# Reading the interface of a minibinder for a DksA/TraR zinc finger protein

The starting design is a 77-residue minibinder made of two helices joined by a loop. Its second helix lies along the target, a zinc finger DksA/TraR C4-type domain-containing protein from Pseudomonadota. All structures and effects described here are computed predictions, and no binding was measured.

Target sequence: MDEIDTSKFRERLETELEELTTLSEDASENRAPVELDQQSVGRLSRMDAMQVQQMAQAVERRRRDRIQKIRRALARIDDGDYGYCHDCDEPIAPGRLEIDPAAHLCVNCA

Starting binder sequence: SEAEREREELEEEADELKKRAKELESRAEEAQSEFEKAGPDTPEAYKLWKEARELYKESDENAEKLVKVFLKLIYSQ

Here is the predicted structure of the unmutated complex.
Amino acid sequence: MDEIDTSKFRERLETELEELTTLSEDASENRAPVELDQQSVGRLSRMDAMQVQQMAQAVERRRRDRIQKIRRALARIDDGDYGYCHDCDEPIAPGRLEIDPAAHLCVNCA
Amino acid sequence: SEAEREREELEEEADELKKRAKELESRAEEAQSEFEKAGPDTPEAYKLWKEARELYKESDENAEKLVKVFLKLIYSQ
């Protein structure tokens, strides 16, 4: 297997990581007003604030999970373990890695 | 009044964004499920994966719009 293939996957992973990290910084603005809603809003608006907070937290959670998956994949590239299923140690199909460089499970274990 | 009209328009926008959020999430989950069933070395798998990612991104952008609309409702009373 050619080192160029690993370098290409690293570049894709690092690019996505930077994009997600930038979005995480922007998303922090979306939560601040909810922390102040008890002073500024009535009972009905508080329910709406909680729903909006939950939605913003779900978006951030998805982004955070992706960031962690990317970081684990980058660590496996550094360790020389990239491309093997975390659960069964069988090689992950090359096509699966081309589609998602952060994949850590083979099709059978996913 | 104009204030009441603006508030009603914001409330309608919020409802539309909530409905769209459910639609985008459902479509993204469907595309992700179809991707997981596709063979890993097919152009179809890549297309489905890309579609799912784009739908999740759209859903996140829609959620950010909803947060901004809600902030306007809180602070424009």

At one end, binder F35, Y46 and W49 gather around target I99. In the middle, binder R53 and D60 form salt bridges with target E16 and R62. Farther along, binder A63, L66, V67 and F70 cover the target helix bearing V52 and M55.

Each mutant is compared with the parent sequence, meaning the best design so far. Replacements are always in the binder.

## The two ends of the second helix

Binder D41 hydrogen-bonds to the backbone of target G95, I74 rests on target V41, and Y75 grazes target P33 and L36. What do D41->V, I74->V and Y75->V do together?

Prediction: They are tolerated, and the parent sequence stays. The valine at 41 lies against target G95, R96 and I99, perhaps offsetting the lost hydrogen bond, while those at 74 and 75 make little or no contact.

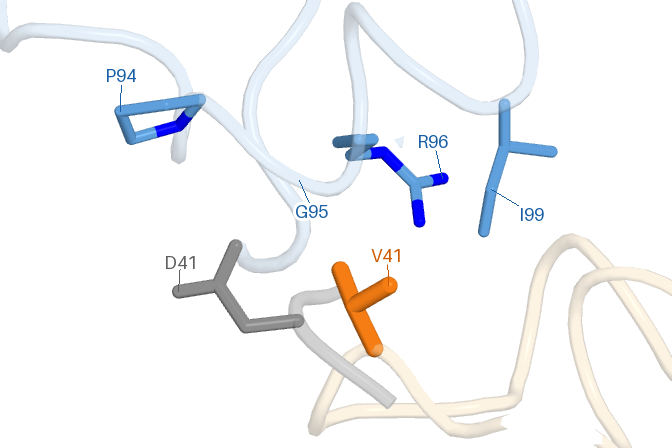
D41->V beside target G95, R96 and I99, with the old side chain gray, the new one orange and target residues blue. Dashes in these pictures mark polar contacts in a single prediction; a bond that most other predictions lack is treated as absent in the text.

Binder Y46 leans on target I99. How does Y46->L fare?

Prediction: This mutant is expected to be a stronger binder and becomes the parent sequence. Leucine reaches target G95 and R96 as well as I99, suggesting that a compact, branched side chain fits here better than a ring. Elsewhere, binder D15 gains a salt bridge to target R43, and binder R53 loses its bridge to target E16.

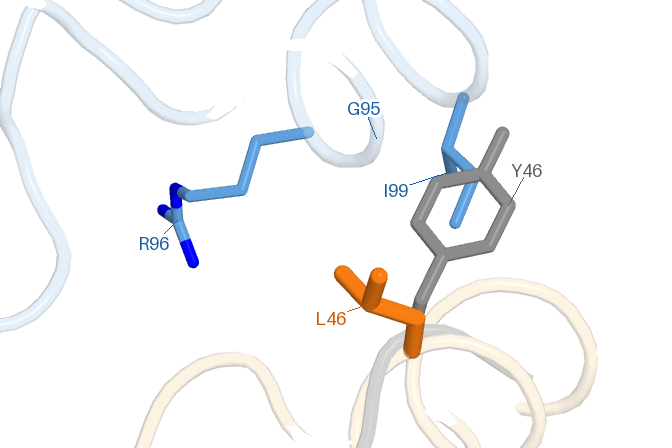
Y46->L with target G95, R96 and I99, the old binder laid onto the new pose.

Binder R53 now pairs with target D100, near positively charged target R66, and binder F70 sits against target L36, L44 and A49. What follows from R53->E with F70->E?

Prediction: The pair is severely damaging, and the model cannot place the binder with confidence. One glutamate would face an acidic residue and the other would bring charge into a nonpolar patch, so either could be responsible.

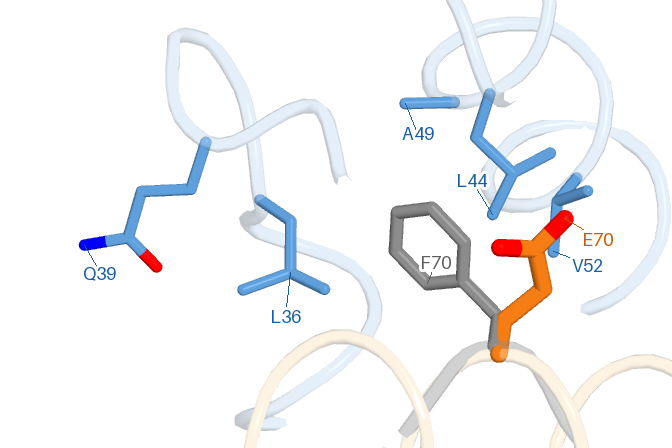
F70->E near target L36, L44 and A49, the mutant laid onto the earlier design's pose.

Binder L71 has no stable contact, while I74 touches target L36 and V41. What is the effect of L71->I and I74->E?

Prediction: Little changes, so the parent sequence is retained. Isoleucine skims target R31, and glutamate still reaches target L36. Position 74 apparently lies near enough to the edge to accept a charge.

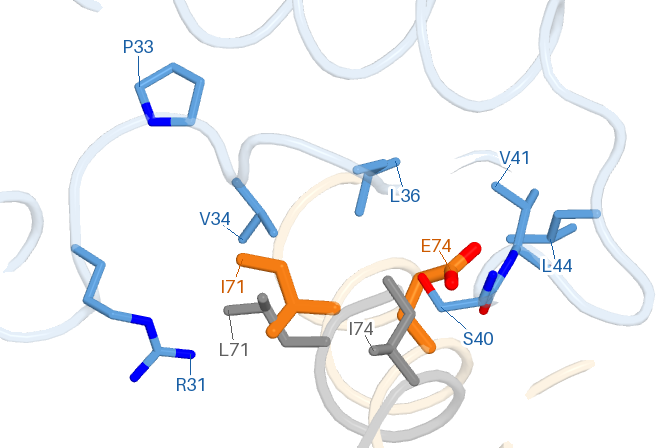
I74->E and L71->I near target R31, L36 and V41.

Binder P40, in the loop, contacts target V107, and L71 remains unengaged. How does a mutant with P40->E and L71->N compare?

Prediction: It is predicted to be advantageous, and both replacements carry forward. Glutamate only brushes target V107 and asparagine only brushes target N30, while binder F70 adds contact with target D48. Polar side chains may suit these fringe positions, but the contacts do not clearly explain the gain.

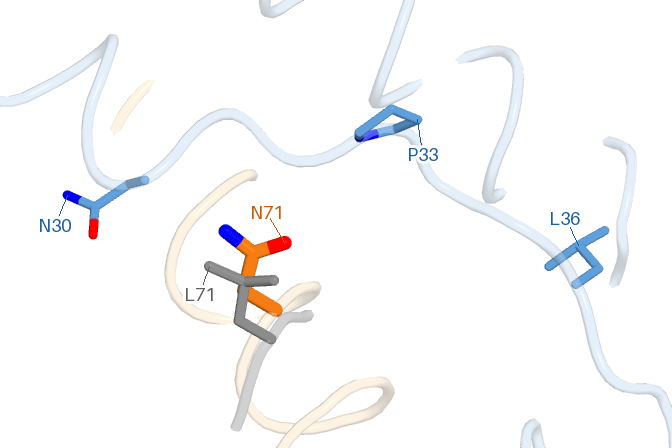
L71->N near target N30, P33 and L36.

## The loop and the first helix

Binder R7 lightly touches target V41 and G42, and binder G39 grazes target V107. Binder D41 now nestles against target A93 and V107 and forms a salt bridge with target R96. What happens with R7->I, G39->W and D41->R?

Prediction: A far weaker binder is expected, with no reliable placement on the target. Arginine at 41 would confront target R96 with a like charge, and tryptophan could strain a loop that had a flexible glycine. The causes cannot be separated.

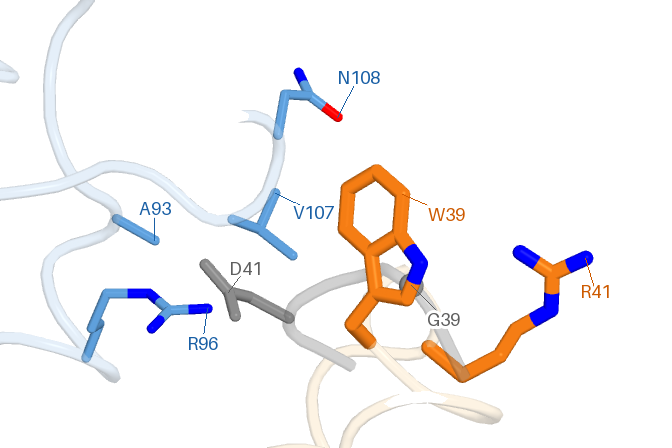
G39->W and D41->R near target A93, R96 and V107, the mutant laid onto the earlier design's pose.

Binder E11 forms a salt bridge with target R43. What does E11->Q do alone?

Prediction: It is tolerated but not adopted. Glutamine gives up the bridge and just reaches target L44, which suggests that this charge pair contributes little.

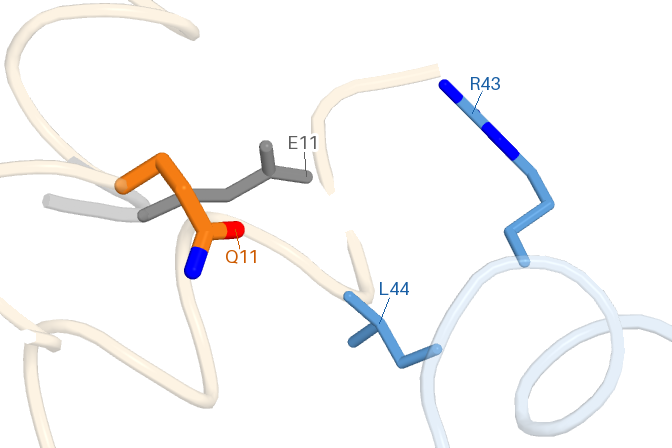
E11->Q beside target R43 and L44.

Binder E11 still pairs with target R43, W49 covers target R96, I99 and D100, and Y56 has no lasting contact. What if E11->Q is combined with W49->L and Y56->W?

Prediction: The combination is advantageous and becomes the parent sequence. Glutamine rests against target R43, leucine keeps target I99, and the new tryptophan lies on target R62, where a broad ring can cover arginine's long side chain. Binder R53 also gains a hydrogen bond to the backbone of target I99. Since E11->Q was neutral alone, the benefit probably involves position 49, position 56 or both.

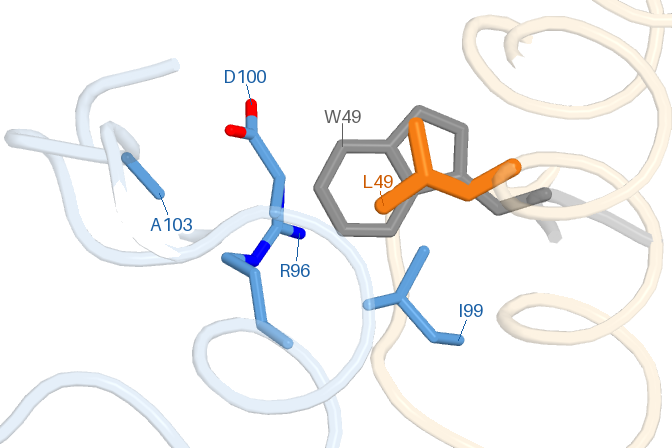
W49->L with target R96, I99 and D100.

## The central helix face and its flanks

Binder K18 forms a salt bridge with target D48, A63 sits on target M55, and Y75 meets target P33. How do K18->S, A63->M and Y75->M fare?

Prediction: The mutant is expected to be a weaker binder and is set aside. Methionine at 63 spreads over target V52, M55 and V59, but positions 18 and 75 disengage, and binder A21 and L66 lose target M55. Those losses, including the salt bridge, may outweigh the added packing.

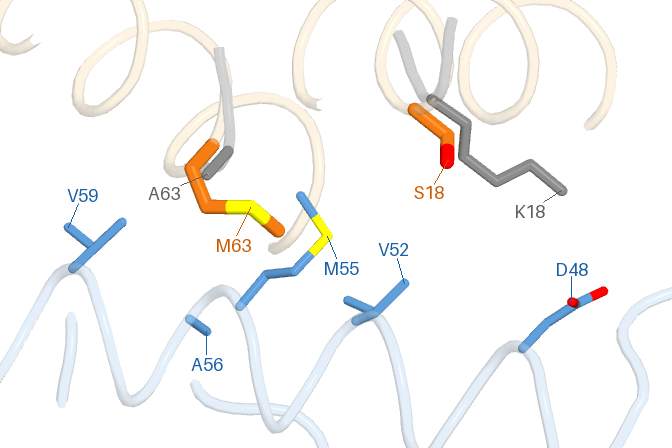
A63->M and K18->S near target D48, V52, M55 and V59.

Binder A21 touches target M55, D41 pairs with target R96 beside A93 and V107, and Y75 meets target P33. What comes of A21->K, D41->N and Y75->F?

Prediction: These replacements are damaging. Lysine keeps target M55, phenylalanine loses target P33, and asparagine keeps its neighbours but cannot form the salt bridge. That charge may matter in this parent sequence, although valine was accepted at 41 before the bridge appeared.

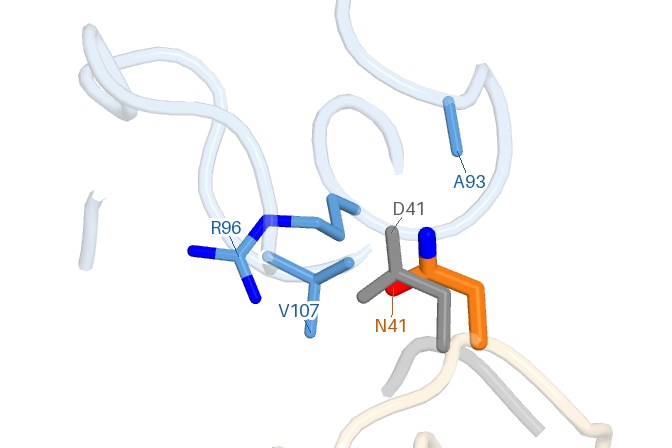
D41->N with target A93, R96 and V107.

Binder F35 grazes target R96, D41 bridges to that same arginine, and R53 engages target D100 and the backbone of target I99. What is the result of F35->L, D41->T and R53->H?

Prediction: Predicted binding is much weaker. Leucine makes no stable contact, threonine retains only target A93, and histidine merely skims target R66, I99 and D100. Loosening neighbouring polar attachments at once may be the cause, though no single replacement can be blamed.

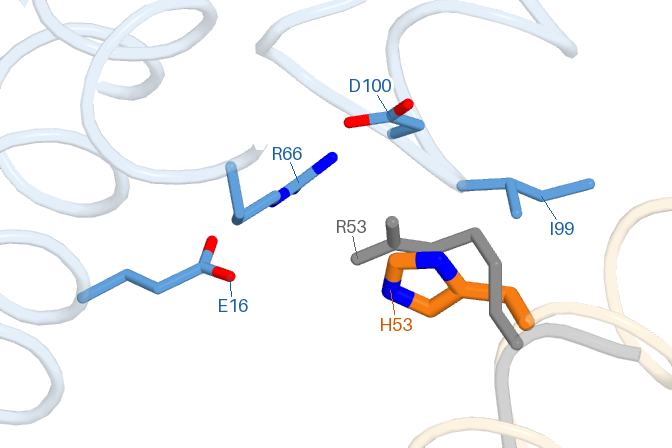
R53->H near target E16, R66, I99 and D100.

Binder E25, on the first helix, has no regular target partner. Does E25->S make a difference?

Prediction: The effect is neutral, and the parent sequence stands. Serine also stays clear of the target, as fits a position outside the interface.

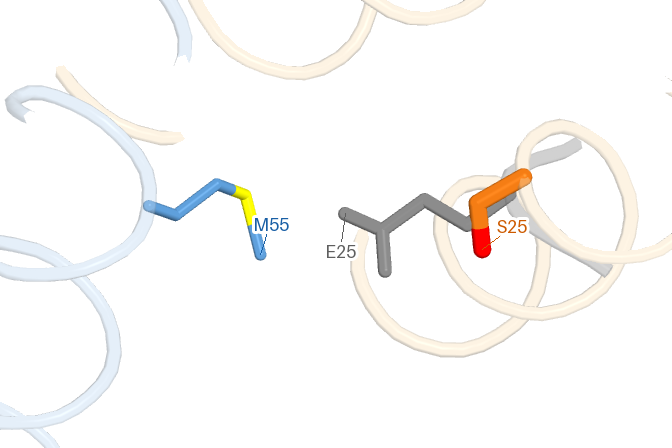
E25->S with target M55.

Binder D60 lies against target V59 and forms a salt bridge with target R62. What does D60->H do?

Prediction: On its own, this replacement is damaging. Histidine touches target V59 and R63 but loses the bridge, and binder A21 and A63 slip off target M55. Binder E25 pairs with target R62 instead, evidently without making up the loss. An acid at 60 seems well matched to this arginine-rich stretch.

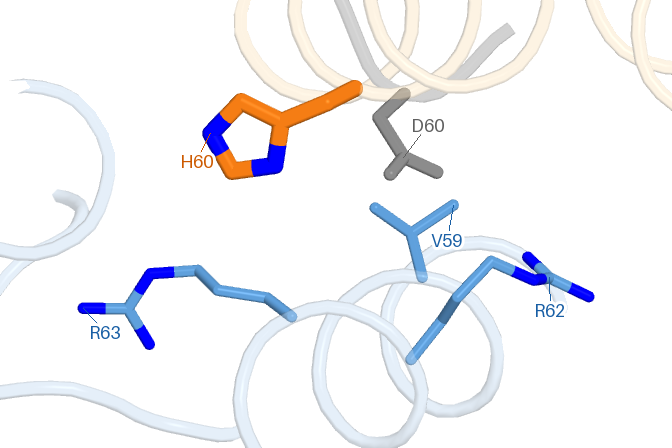
D60->H beside target V59, R62 and R63.

Binder A14 makes no stable contact, E64 touches target V59 and pairs with target R63, and L66 covers target V52 and M55. How do A14->L, E64->D and L66->A compare with the parent sequence?

Prediction: A stronger binder is expected, and all three are carried forward. Leucine reaches target D48, aspartate keeps the bridge to target R63, and alanine retains only faint contact. Binder Q11 now hydrogen-bonds to target D48, and binder K18 meets target Q51. Shifting bulk from 66 to 14 may let the first helix settle closer, even though binder D15 ends up near the like charge of target D48.

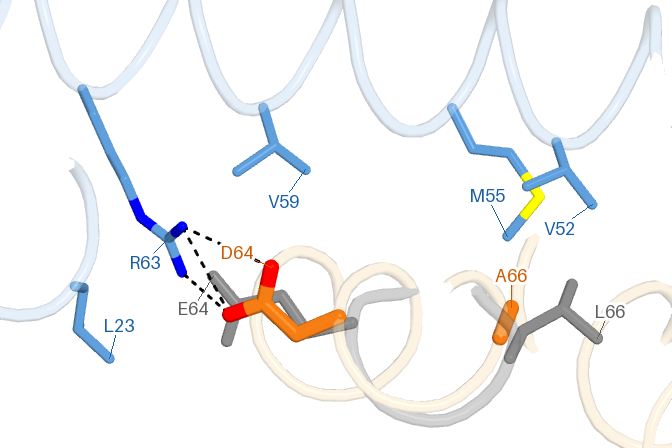
E64->D and L66->A near target V52, M55, V59 and R63.

## Around target R96, I99 and V52

Binder E40 is in slight contact with target V107. What does shortening it with E40->D do?

Prediction: The replacement is tolerated without gain and is not kept. Aspartate grazes target R96 and V107, so side-chain length seems to matter little at this edge.

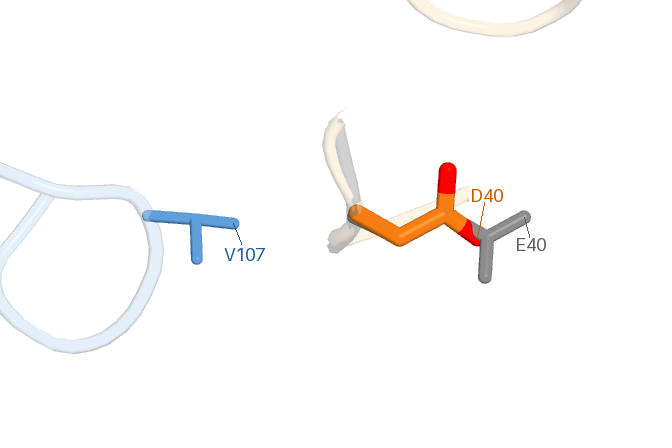
E40->D beside target V107.

Binder F35 skims target R96, and I74 skims target P33. Binder R53 bridges to target E16 and D100 and hydrogen-bonds to the backbone of target I99. What follows from F35->H, R53->L and I74->L?

Prediction: The mutant is expected to bind about as well as the parent sequence, which stays. Leucine at 53 loses the polar bonds but still rests on target D100. Histidine hydrogen-bonds to target R96, and leucine at 74 finds target L44. These gains may compensate, as may removing a positive charge near target R66, so arginine at 53 is not indispensable.

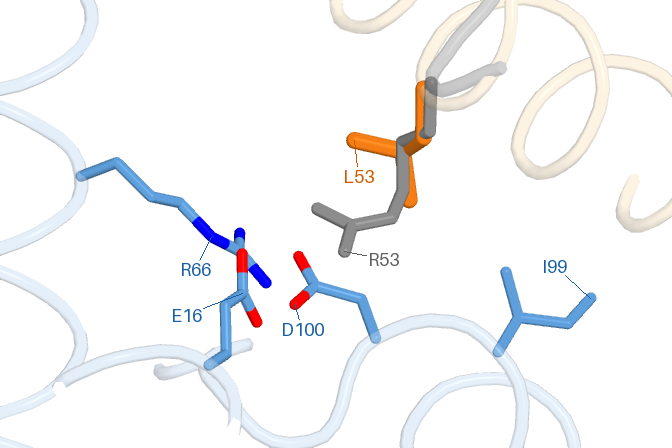
R53->L near target E16, R66, I99 and D100.

Binder L14 touches target D48, L46 lies on target G95 and R96, and F70 covers target D48, A49 and V52. What do L14->K, L46->K and F70->Y do?

Prediction: Together they are severely damaging. Lysine at 14 gains a salt bridge to target D48, but binder Q11 loses its hydrogen bond there. Tyrosine touches target A32, A49 and V52. Lysine at 46 meets target G95 and I99, while binder D41 loses its bridge to target R96. Extra positive charge near that arginine is a plausible culprit.

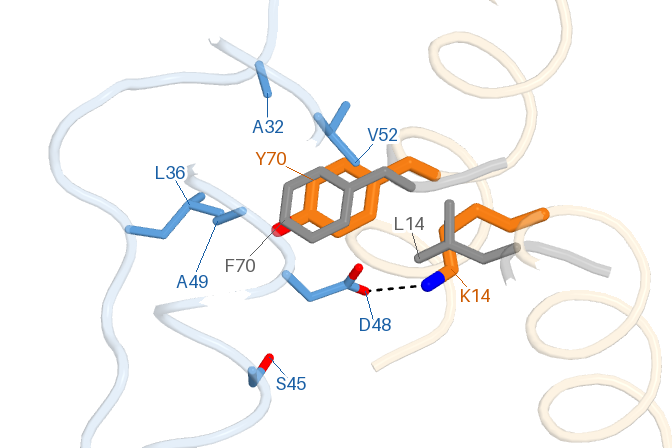
F70->Y and L14->K near target A32, D48, A49 and V52.

Binder L17 grazes target M55, and A63 sits against it. How do L17->F and A63->R fare?

Prediction: Both are tolerated as a pair, and neither is adopted. Phenylalanine makes no lasting contact, while arginine stretches over target M55 and V59. Position 63 can apparently hold a long side chain, so bulk alone is unlikely to explain the earlier result with methionine.

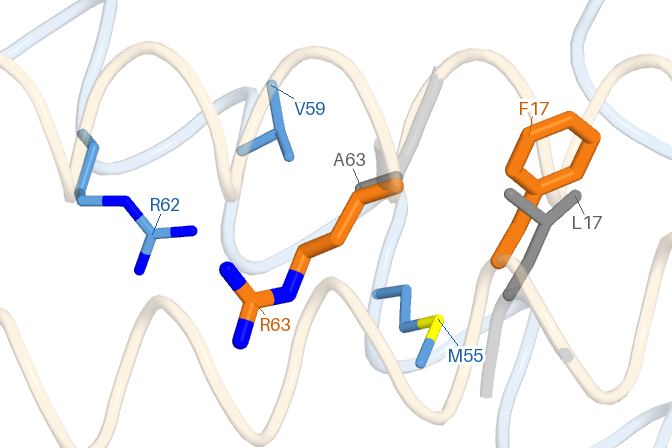
A63->R and L17->F near target M55, V59 and R62.

Binder K50 touches target I99, F70 covers target D48, A49 and V52, and Y75 brushes target P33. What is the effect of K50->A, F70->Y and Y75->W?

Prediction: Predicted binding is essentially unchanged, and the parent sequence stays. Alanine still meets target I99, tyrosine keeps target A49 and V52, and tryptophan makes no stable contact. Because F70->Y is accepted here, the lysines at 14 and 46 become the likelier cause of the earlier large loss.

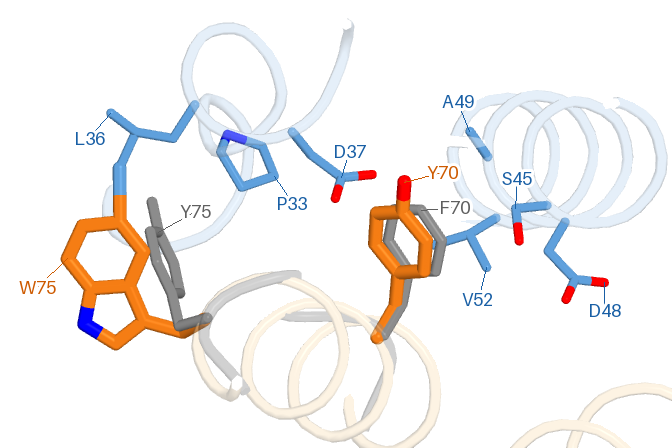
F70->Y and Y75->W near target P33, A49 and V52.

## What this target wants from a binder

The best design carries E11->Q, A14->L, P40->E, Y46->L, W49->L, Y56->W, E64->D, L66->A and L71->N. It is expected to be a far stronger binder than the starting design, and its interface is modelled with confidence.

Final binder sequence: SEAEREREELQEELDELKKRAKELESRAEEAQSEFEKAGEDTPEALKLLKEARELWKESDENADKAVKVFNKLIYSQ

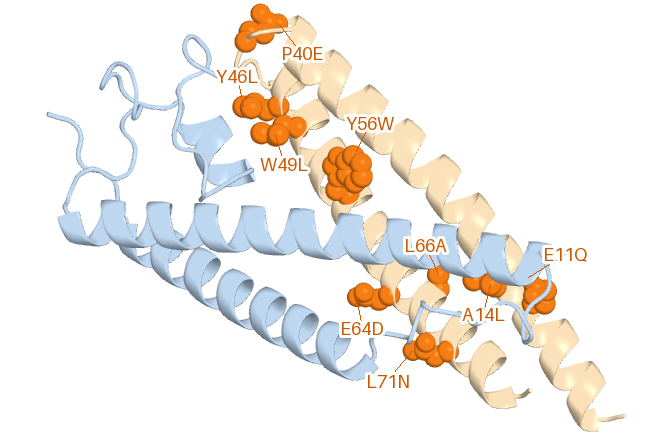
The final complex, with the target pale blue, the binder pale orange and side chains that differ from the start as orange spheres.

The predictions favor nonpolar contact at both ends of the second helix. Binder L46 and L49 cover target G95, R96 and I99, while binder A63, V67 and an aromatic ring at 70 cover target M55, V52 and A49. Of these, only leucine at 46 showed a benefit in isolation.

They also favor acids facing the target's arginines: binder D41 at R96, D60 at R62 and D64 at R63, with the clearest evidence for D60. Binder W56 adds a ring against target R62, and binder Q11, L14 and K18 surround target D48. Binder R53 links target E16, I99 and D100, though leucine can stand in when accompanied by other replacements.

Binder positions 25, 40 and 74 appear permissive, and position 71 suits an asparagine that hydrogen-bonds to the backbone of target N30. The predictions argue against giving up the acid at 60. Less directly, since these replacements came in groups, they disfavor positive charge at 41 or 46, glutamate at 53 or 70, and removing the lysine at 18.